# Mutations at the interface of a helical minibinder with RaiA

The target was an archaeal ribosome-associated translation inhibitor, RaiA, or possibly one domain of it. The binding site comprised a helical surface and neighboring loops, where exposed nonpolar side chains lay among charged ones.

Target sequence: MSSSYELESGERVARIIGLPKEDSEAPLAESKFLRAVEGLRKVYPKIIEARATVKTTELPKERKRYEVQVLVELPGHRFDFVEEGWSLAETFDGVARKLKSLKTKPEKNPTYRRHPTRAEFESATM

Starting 64-residue minibinder: SREAIERLYDARMRWYIAAQDYIEDLRREGLLSEEEAARLQHEVFDRYHRFMRRLRALAEALAQ

The predicted pose of the binder on its target:
Amino acid sequence: MSSSYELESGERVARIIGLPKEDSEAPLAESKFLRAVEGLRKVYPKIIEARATVKTTELPKERKRYEVQVLVELPGHRFDFVEEGWSLAETFDGVARKLKSLKTKPEKNPTYRRHPTRAEFESATM
Amino acid sequence: SREAIERLYDARMRWYIAAQDYIEDLRREGLLSEEEAARLQHEVFDRYHRFMRRLRALAEALAQ
């Protein structure tokens, strides 16, 4: 889609693609994701995007398997991980835990080597 | 302005998180059944997305 649907960084940071809206746990799963991304934004105010892509696989006996791929894009690096589970809300609990871990391990990505600039620091504390 | 739109995004998102937490609290305390909580959570969910669609349309119109 065109860039006309995207706002500047910070106006549309959290996205979920493929959320099964009719799933009874979808509202709670989205709330868990939004809360985790909000917490991440307090540490990384320049975050560009946090995107969750949900794949739902229907299995025999009306079972569903959820796979959530998460991409977090920051200036200078990115994180990518996958969570799987049998419950949408429980899968997103795992997503939230991994997002929370990024707040305390800024050097988890081996390529991340710089400290925030003064402008970034002031933006984060204002 | 774009700053005002960004603040509306954040405020509505925080409202959504708080509303879902409140419904979960009522369910956990036994004041709502599982079915009642799910229904209310979907009503909040639908209202949130309807608002966000309208806000996105407004932001797009202002960018032109």
């Amino acid at each position: 889609m065109s860039s006309s649907y995207e706002l500047e960084s910070g106006e549309r940071v959290a996205r979920i693609i493929g959320l099964p809206k009719e799933d009874s746990e979808a509202p709670l799963a989205e709330s868990k994701f939004l809360r985790a991304v909000e917490g991440l934004r307090k540490v990384y105010p320049k975050i560009i995007e946090a995107r969750a892509t949900v794949k739902t696989t229907e299995l025999p006996k009306e079972r569903k398997r959820y796979e959530v791929q998460v991409l977090v894009e920051l200036p200078g690096h990115r994180f990518d991980f996958v969570e799987e589970g049998w419950s949408l809300a429980e899968t997103f609990d795992g997503v939230a835990r991994k997002l929370k871990s990024l707040k305390t391990k800024p050097e988890k990505n081996p390529t991340y080597r710089r400290h925030p600039t003064r402008a970034e620091f002031e933006s984060a504390t204002m | 302005s774009r700053e005002a739109i960004e603040r509306l995004y954040d405020a509505r998102m925080r409202w959504y998180i708080a509303a879902q937490d409140y419904i979960e609290d009522l369910r956990r305390e036994g004041l709502l059944s599982e079915e009642e909580a799910a229904r209310l959570q979907h009503e909040v969910f639908d209202r949130y997305h309807r608002f966000m669609r309208r806000l996105r349309a407004l932001a797009e119109a202002l960018a032109q």

All structures and binding effects were model predictions, and experiments might show otherwise.

Initially, binder M13, Y16 and I17 on helix 1 and Y48 on helix 2 surrounded target L34, while binder Q20, Q41, H42 and F45 gathered around target P27. Binder D10, R14 and D21 formed salt bridges with target R41, E38 and R35, respectively. Each mutant was made from, and compared with, the best design so far, termed the incumbent.

## The edges of the site

Following A38K and H42R, the binder was predicted to hold the target more tightly. Binder A38 had made no stable contact, whereas K38 packed against target S24 and hydrogen-bonded to it. Binder R42 kept the histidine's hydrogen bond to the target K21 backbone and added one to that of D23, although binder Q41 drew back from target P27. Long, basic side chains probably suited this acidic loop and its exposed backbone. Both mutations were carried forward.

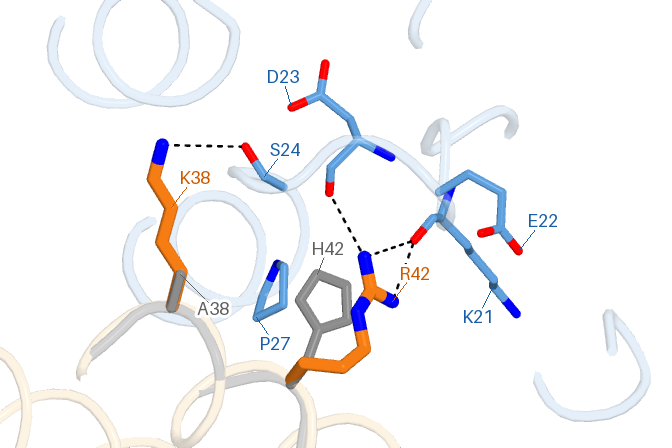
H42R and A38K beside target K21 to S24 and P27, with the old binder overlaid on the new pose (old side chains gray, new orange, target blue). The close-ups each come from a single predicted structure, whose polar contacts are dashed; the text follows the consensus of the predictions, so the two can differ.

For the Y9L, K38Y and R56K mutant, computed binding was far weaker than the incumbent's. Binder L9 still met target E11, but Y38 lay against target S24 without the lysine's hydrogen bond, and K56 lost a marginal contact with target E8. The pose shifted, and the missing hydrogen bond may have been part of the cost.

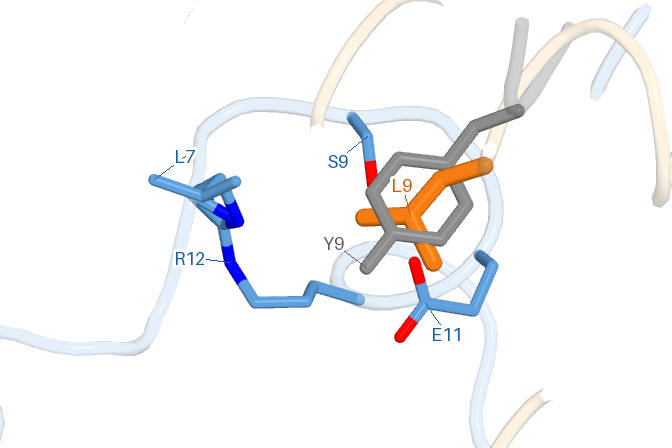
Y9L beside target L7, S9, E11 and R12.

## The surface around target L34

R14I, Y16I and Y48F made predicted binding much weaker. In the incumbent, binder Y16 had hydrogen-bonded to the target P27 backbone and covered target E30, S31 and L34; binder Y48 had also met L34, and R14 had grazed target E38. The mutant could not be placed reliably, so no new contacts explained the result, though a short, branched isoleucine would plausibly fill the tyrosine's space poorly.

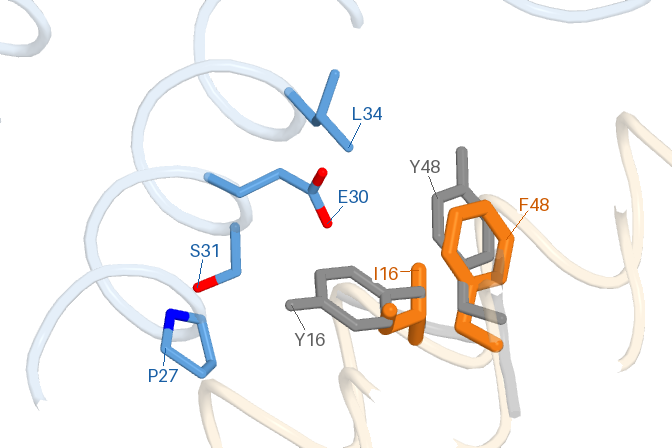
Y16I and Y48F beside target P27, E30, S31 and L34.

The modelled affinity of the M13S, R14L and I17K mutant came out far behind the incumbent's. Binder M13 and I17 had both rested on target L34, with I17 also against target R35. No dependable pose emerged, but a small polar serine and a charged lysine would be expected to strip nonpolar cover from the leucine.

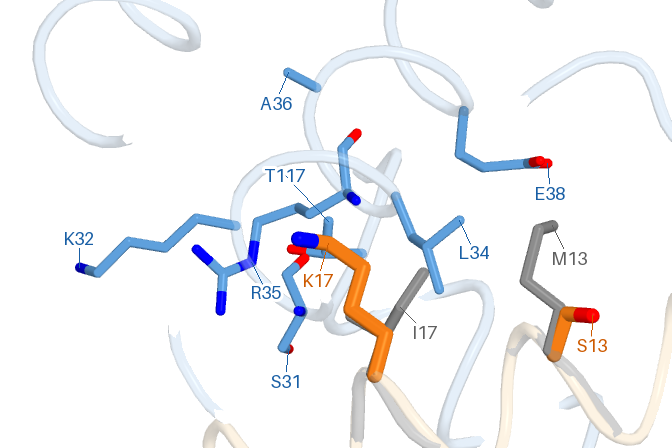
I17K and M13S, overlaid on the earlier pose, near target S31, L34, R35 and E38.

Judged against the incumbent, the R2P, M13F and R14N mutant had a far looser predicted hold. Binder P2 and N14 lost faint contacts with target E11 and E38, while F13 reached beyond target L34 to R12 and E38. The pose shifted: binder D10 lost its salt bridge to target R41, and binder Y16 left target S31 and moved its hydrogen bond from target P27 to E30. The rigid ring may have displaced the helix where flexible methionine had fitted.

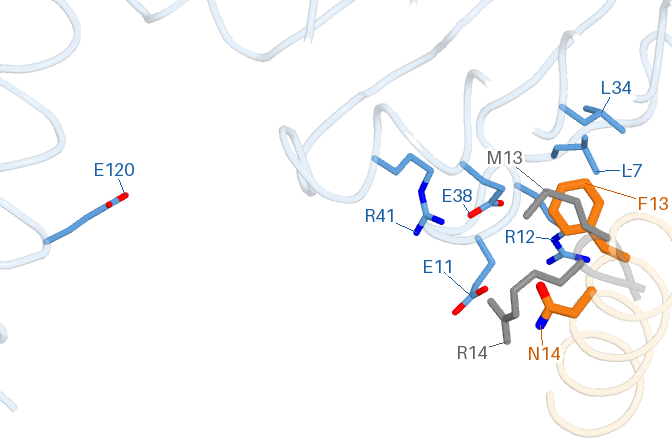
M13F and R14N near target R12, L34, E38 and R41.

Against the target, R2N, I17K and E24K made for a much worse binder in the predictions. The binder adopted a different pose, in which K17 left target L34 and R35 to pair with target E25 and lie against L28. Binder position 24 exchanged packing on target L28 for a hydrogen bond to target S24, and N2 made no lasting contact. The new polar contacts apparently did not repay the lost nonpolar packing.

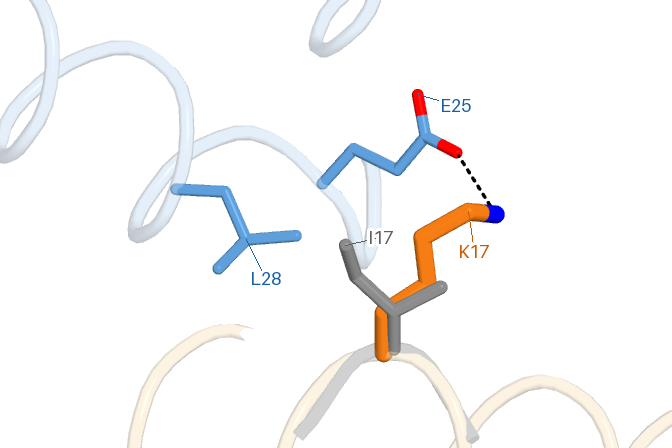
I17K beside target E25 and L28, with the old binder overlaid on the new pose.

## The surface around target P27 and its flanks

Following Q41E, F45Y and R56E, the binder was expected to bind less tightly. Binder Y45 kept target L19 and P27 but traded K21 for A26 and E30. In a shifted pose, binder E41 settled against target L28 as binder E24 left it, and E56 paired with target R12. A new salt bridge thus did not guarantee a net gain.

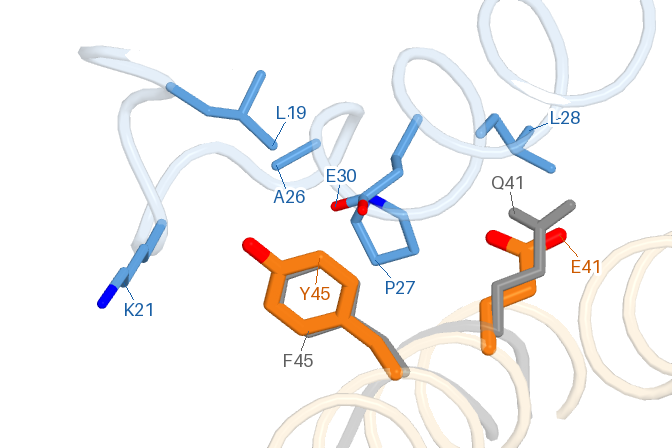
F45Y and Q41E near target L19, K21, A26, P27, L28 and E30.

For the Y16L, E24H and F45Y mutant, predicted binding was far weaker than the incumbent's. The replaced residues had together covered target L19, K21 and much of the surface from P27 to L34, and no trustworthy pose showed what became of those contacts. A second aliphatic replacement of binder Y16 suggested a need for its ring, although neither had been tested alone.

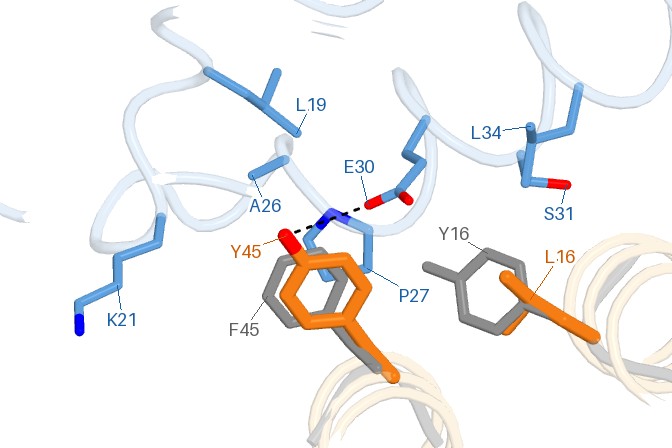
F45Y and Y16L near target L19, K21, P27, E30, S31 and L34.

Y9F, R14M, Y48S and R56M made modelled binding much weaker. Binder F9 retained target E11, M14 lay against target E38, and binder R12 gained a salt bridge to target E30. However, binder S48 no longer reached target L34, and M56 had no steady partner. Uncovering the leucine was one plausible cause among four simultaneous changes.

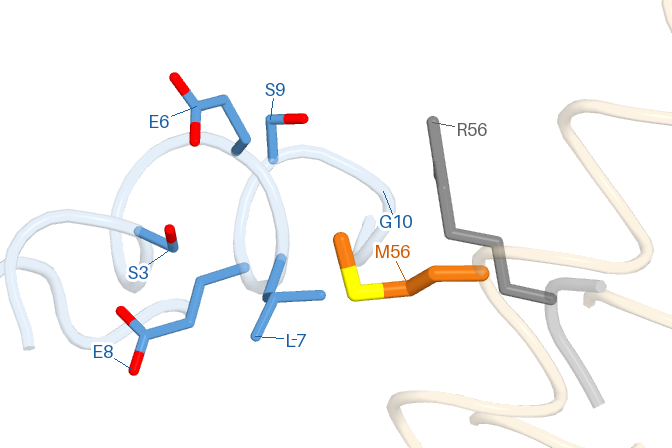
R56M near target S3 and E6 to G10.

The computed affinity of the Y9M, D21E, F45S and R56E mutant came out behind the incumbent's. Binder E21 preserved the salt bridge to target R35, and E56 formed one with target R12, which binder M9 only brushed. Binder S45 kept target P27 but lost L19 and K21. The pose also shifted, separating binder D10, E24 and Y48 from target R41, L28 and L34, respectively, so the cost could not be assigned to one mutation.

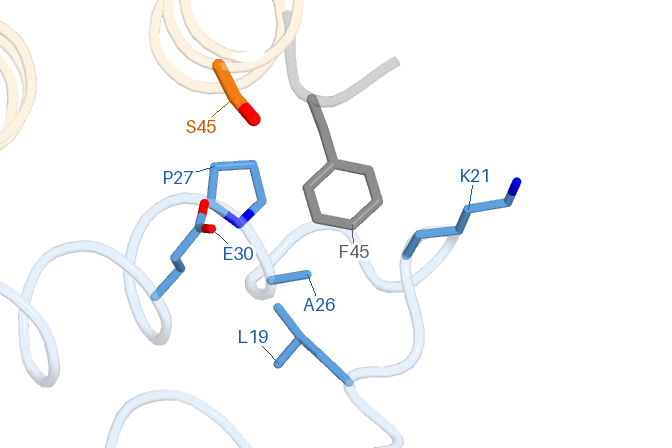
F45S beside target L19, K21, A26, P27 and E30.

Judged against the incumbent, the Q20I, D21E and R56D mutant had a firmer predicted hold. Binder Q20 had rested on target S31 alone, whereas I20 also covered P27 and L28, nonpolar partners suited to isoleucine. Binder E21 kept the salt bridge to target R35, D56 paired with target R12, and Q41 regained target P27 as the pose shifted. Similar salt bridges had appeared in the preceding mutant, making I20 a likely but unproven contributor. All three mutations were retained.

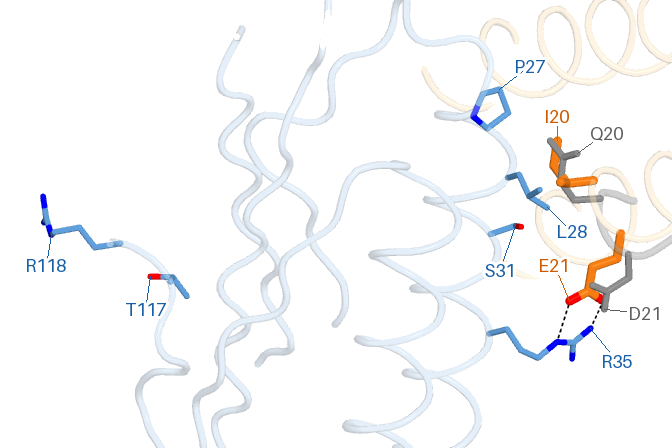
Q20I and D21E near target P27, L28, S31 and R35.

## The aromatic contacts and their neighbors

Y9D and F45P made for a far worse predicted binder. In the new incumbent, binder Y9 had leaned on target R12, and F45 on target L19, K21, A26 and P27. The mutant's placement was too uncertain to interpret, but proline lacks a backbone amide hydrogen and may have disrupted helix 2.

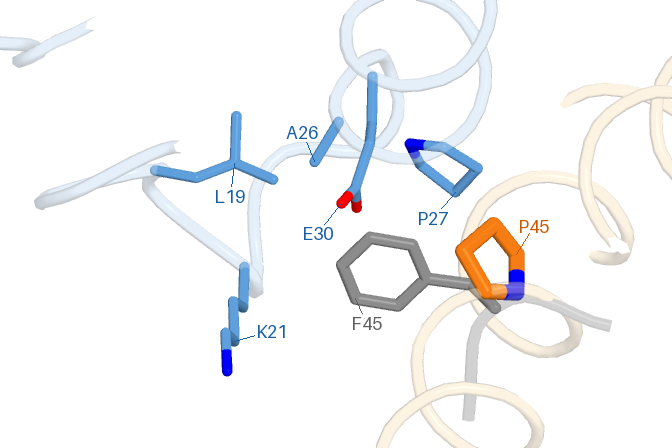
F45P, overlaid on the earlier pose, near target L19, K21, A26, P27 and E30.

Following Y9M, Y16F, E29R and E60R, the binder was predicted to bind more tightly. Binder Y16 had by then lost its backbone hydrogen bond and met only target E30 and L34; F16 added P27 and S31, suggesting that the ring mattered more than the hydroxyl. Binder M9 stayed against target R12, R60 grazed target E8, and R29 made no stable contact. Binder D10 also gained a salt bridge to target R12, and F45 reached target E30. The four mutations were carried forward, their separate effects unresolved.

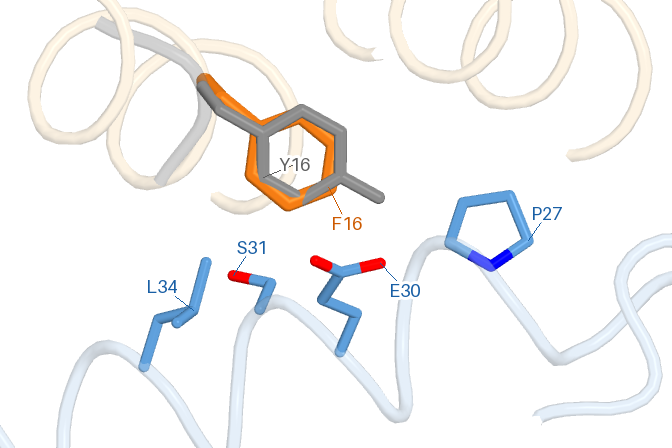
Y16F beside target P27, E30, S31 and L34.

For the R14N and I17Y mutant, modelled binding was far weaker than the incumbent's. Binder R14 had formed a salt bridge with target E38, despite lying near the like-charged target R41, whereas N14 scarcely reached E38. Binder Y17 added target S31 and E38 to the isoleucine's contacts, but F16 lost target P27. Lost charge pairing, crowding by the tyrosine, or both could have been responsible.

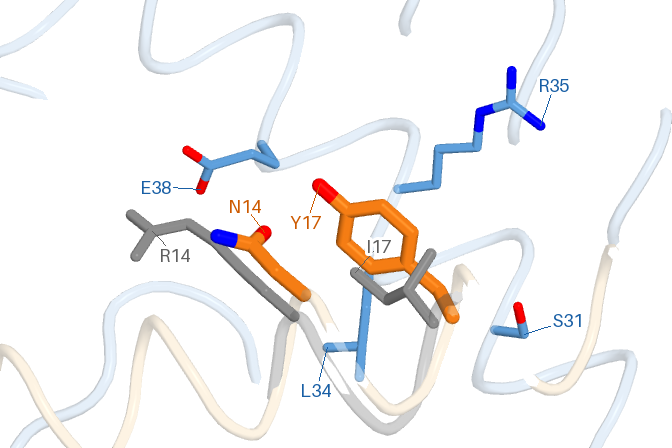
I17Y and R14N beside target S31, L34, R35 and E38.

F45D and R53Y made computed binding much weaker. Of the phenylalanine's packing partners, binder D45 kept only target P27, and it brought a negative charge close to target E30. Binder Y53 gained target M1, but F16 and Q41 left target P27, and binder D10 lost its salt bridge and approached target E38. Repulsion between acidic groups probably contributed.

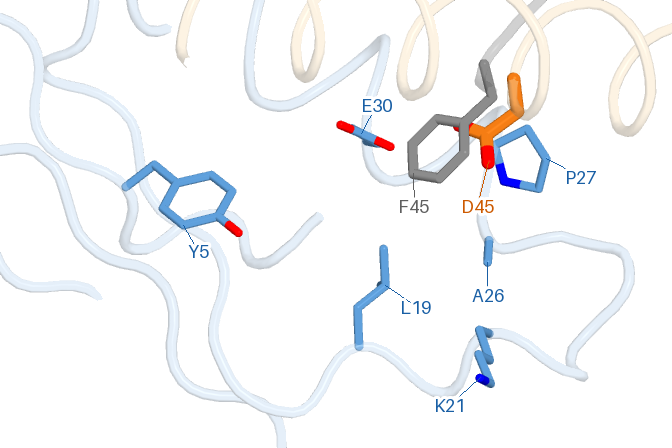
F45D near target Y5, L19, K21, A26, P27 and E30.

The predicted affinity of the F45S and D46N mutant came out about even with that of the incumbent, which was kept. Binder S45 touched only target P27, and position 46 had no stable contact before or after. Binder F16 and Q41 left P27, while binder R42 gained it and K38 hydrogen-bonded to target S24, perhaps in compensation. Losing the ring was therefore tolerable here, suggesting that the aspartate and proline mutants had suffered from more than lost packing.

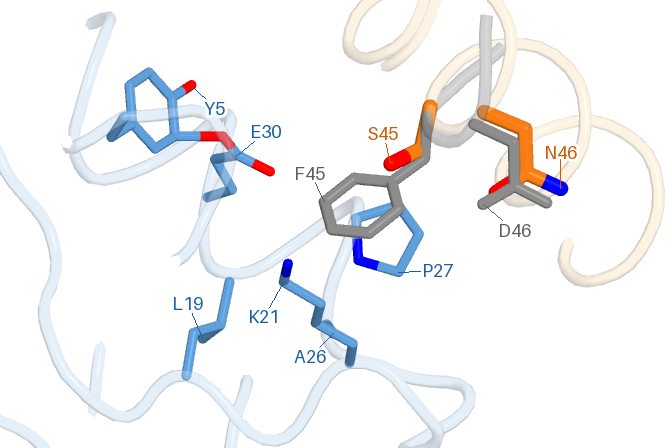
F45S and D46N near target Y5, L19, K21, A26, P27 and E30.

## The interface as a whole

The best design combined Y9M, Y16F, Q20I, D21E, E29R, A38K, H42R, R56D and E60R. It was predicted to bind far better than the starting design, with a confidently modelled interface.

Final sequence: SREAIERLMDARMRWFIAAIEYIEDLRRRGLLSEEEAKRLQREVFDRYHRFMRRLDALARALAQ

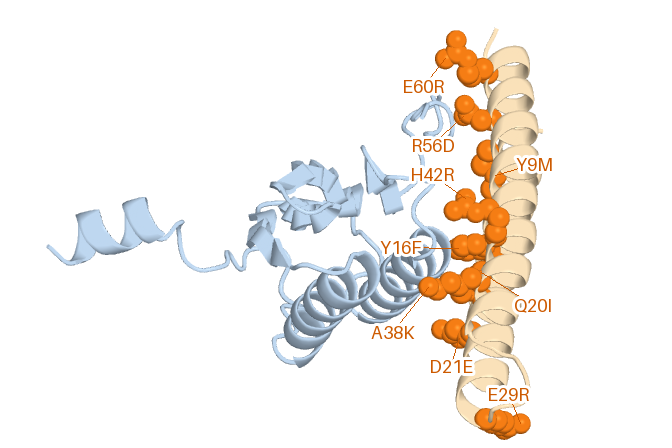
The final complex, with the target pale blue, the binder pale orange and side chains differing from the start as orange spheres.

The predictions favored a nonpolar stripe on binder helix 1 covering target P27, L28, S31 and L34: methionine at 13, an aromatic ring at 16, and isoleucines at 17 and 20. Around it they favored complementary charges, with binder D10, R14 and E21 facing target R12, E38 and R35. On helix 2, long basic residues at 38 and 42 suited the target loop from K21 to S24. Binder F45 packed broadly, although serine was tolerated alongside D46N. Binder D56 ended up against target L7, so its earlier salt bridge was not a fixed feature.

The predictions disfavored mutants with an aliphatic residue at binder position 16, lysine or tyrosine at 17, serine or phenylalanine at 13, aspartate or proline at 45, or a replacement for R14 or Y48. Because every mutant carried several mutations, these preferences remained inferences from combinations.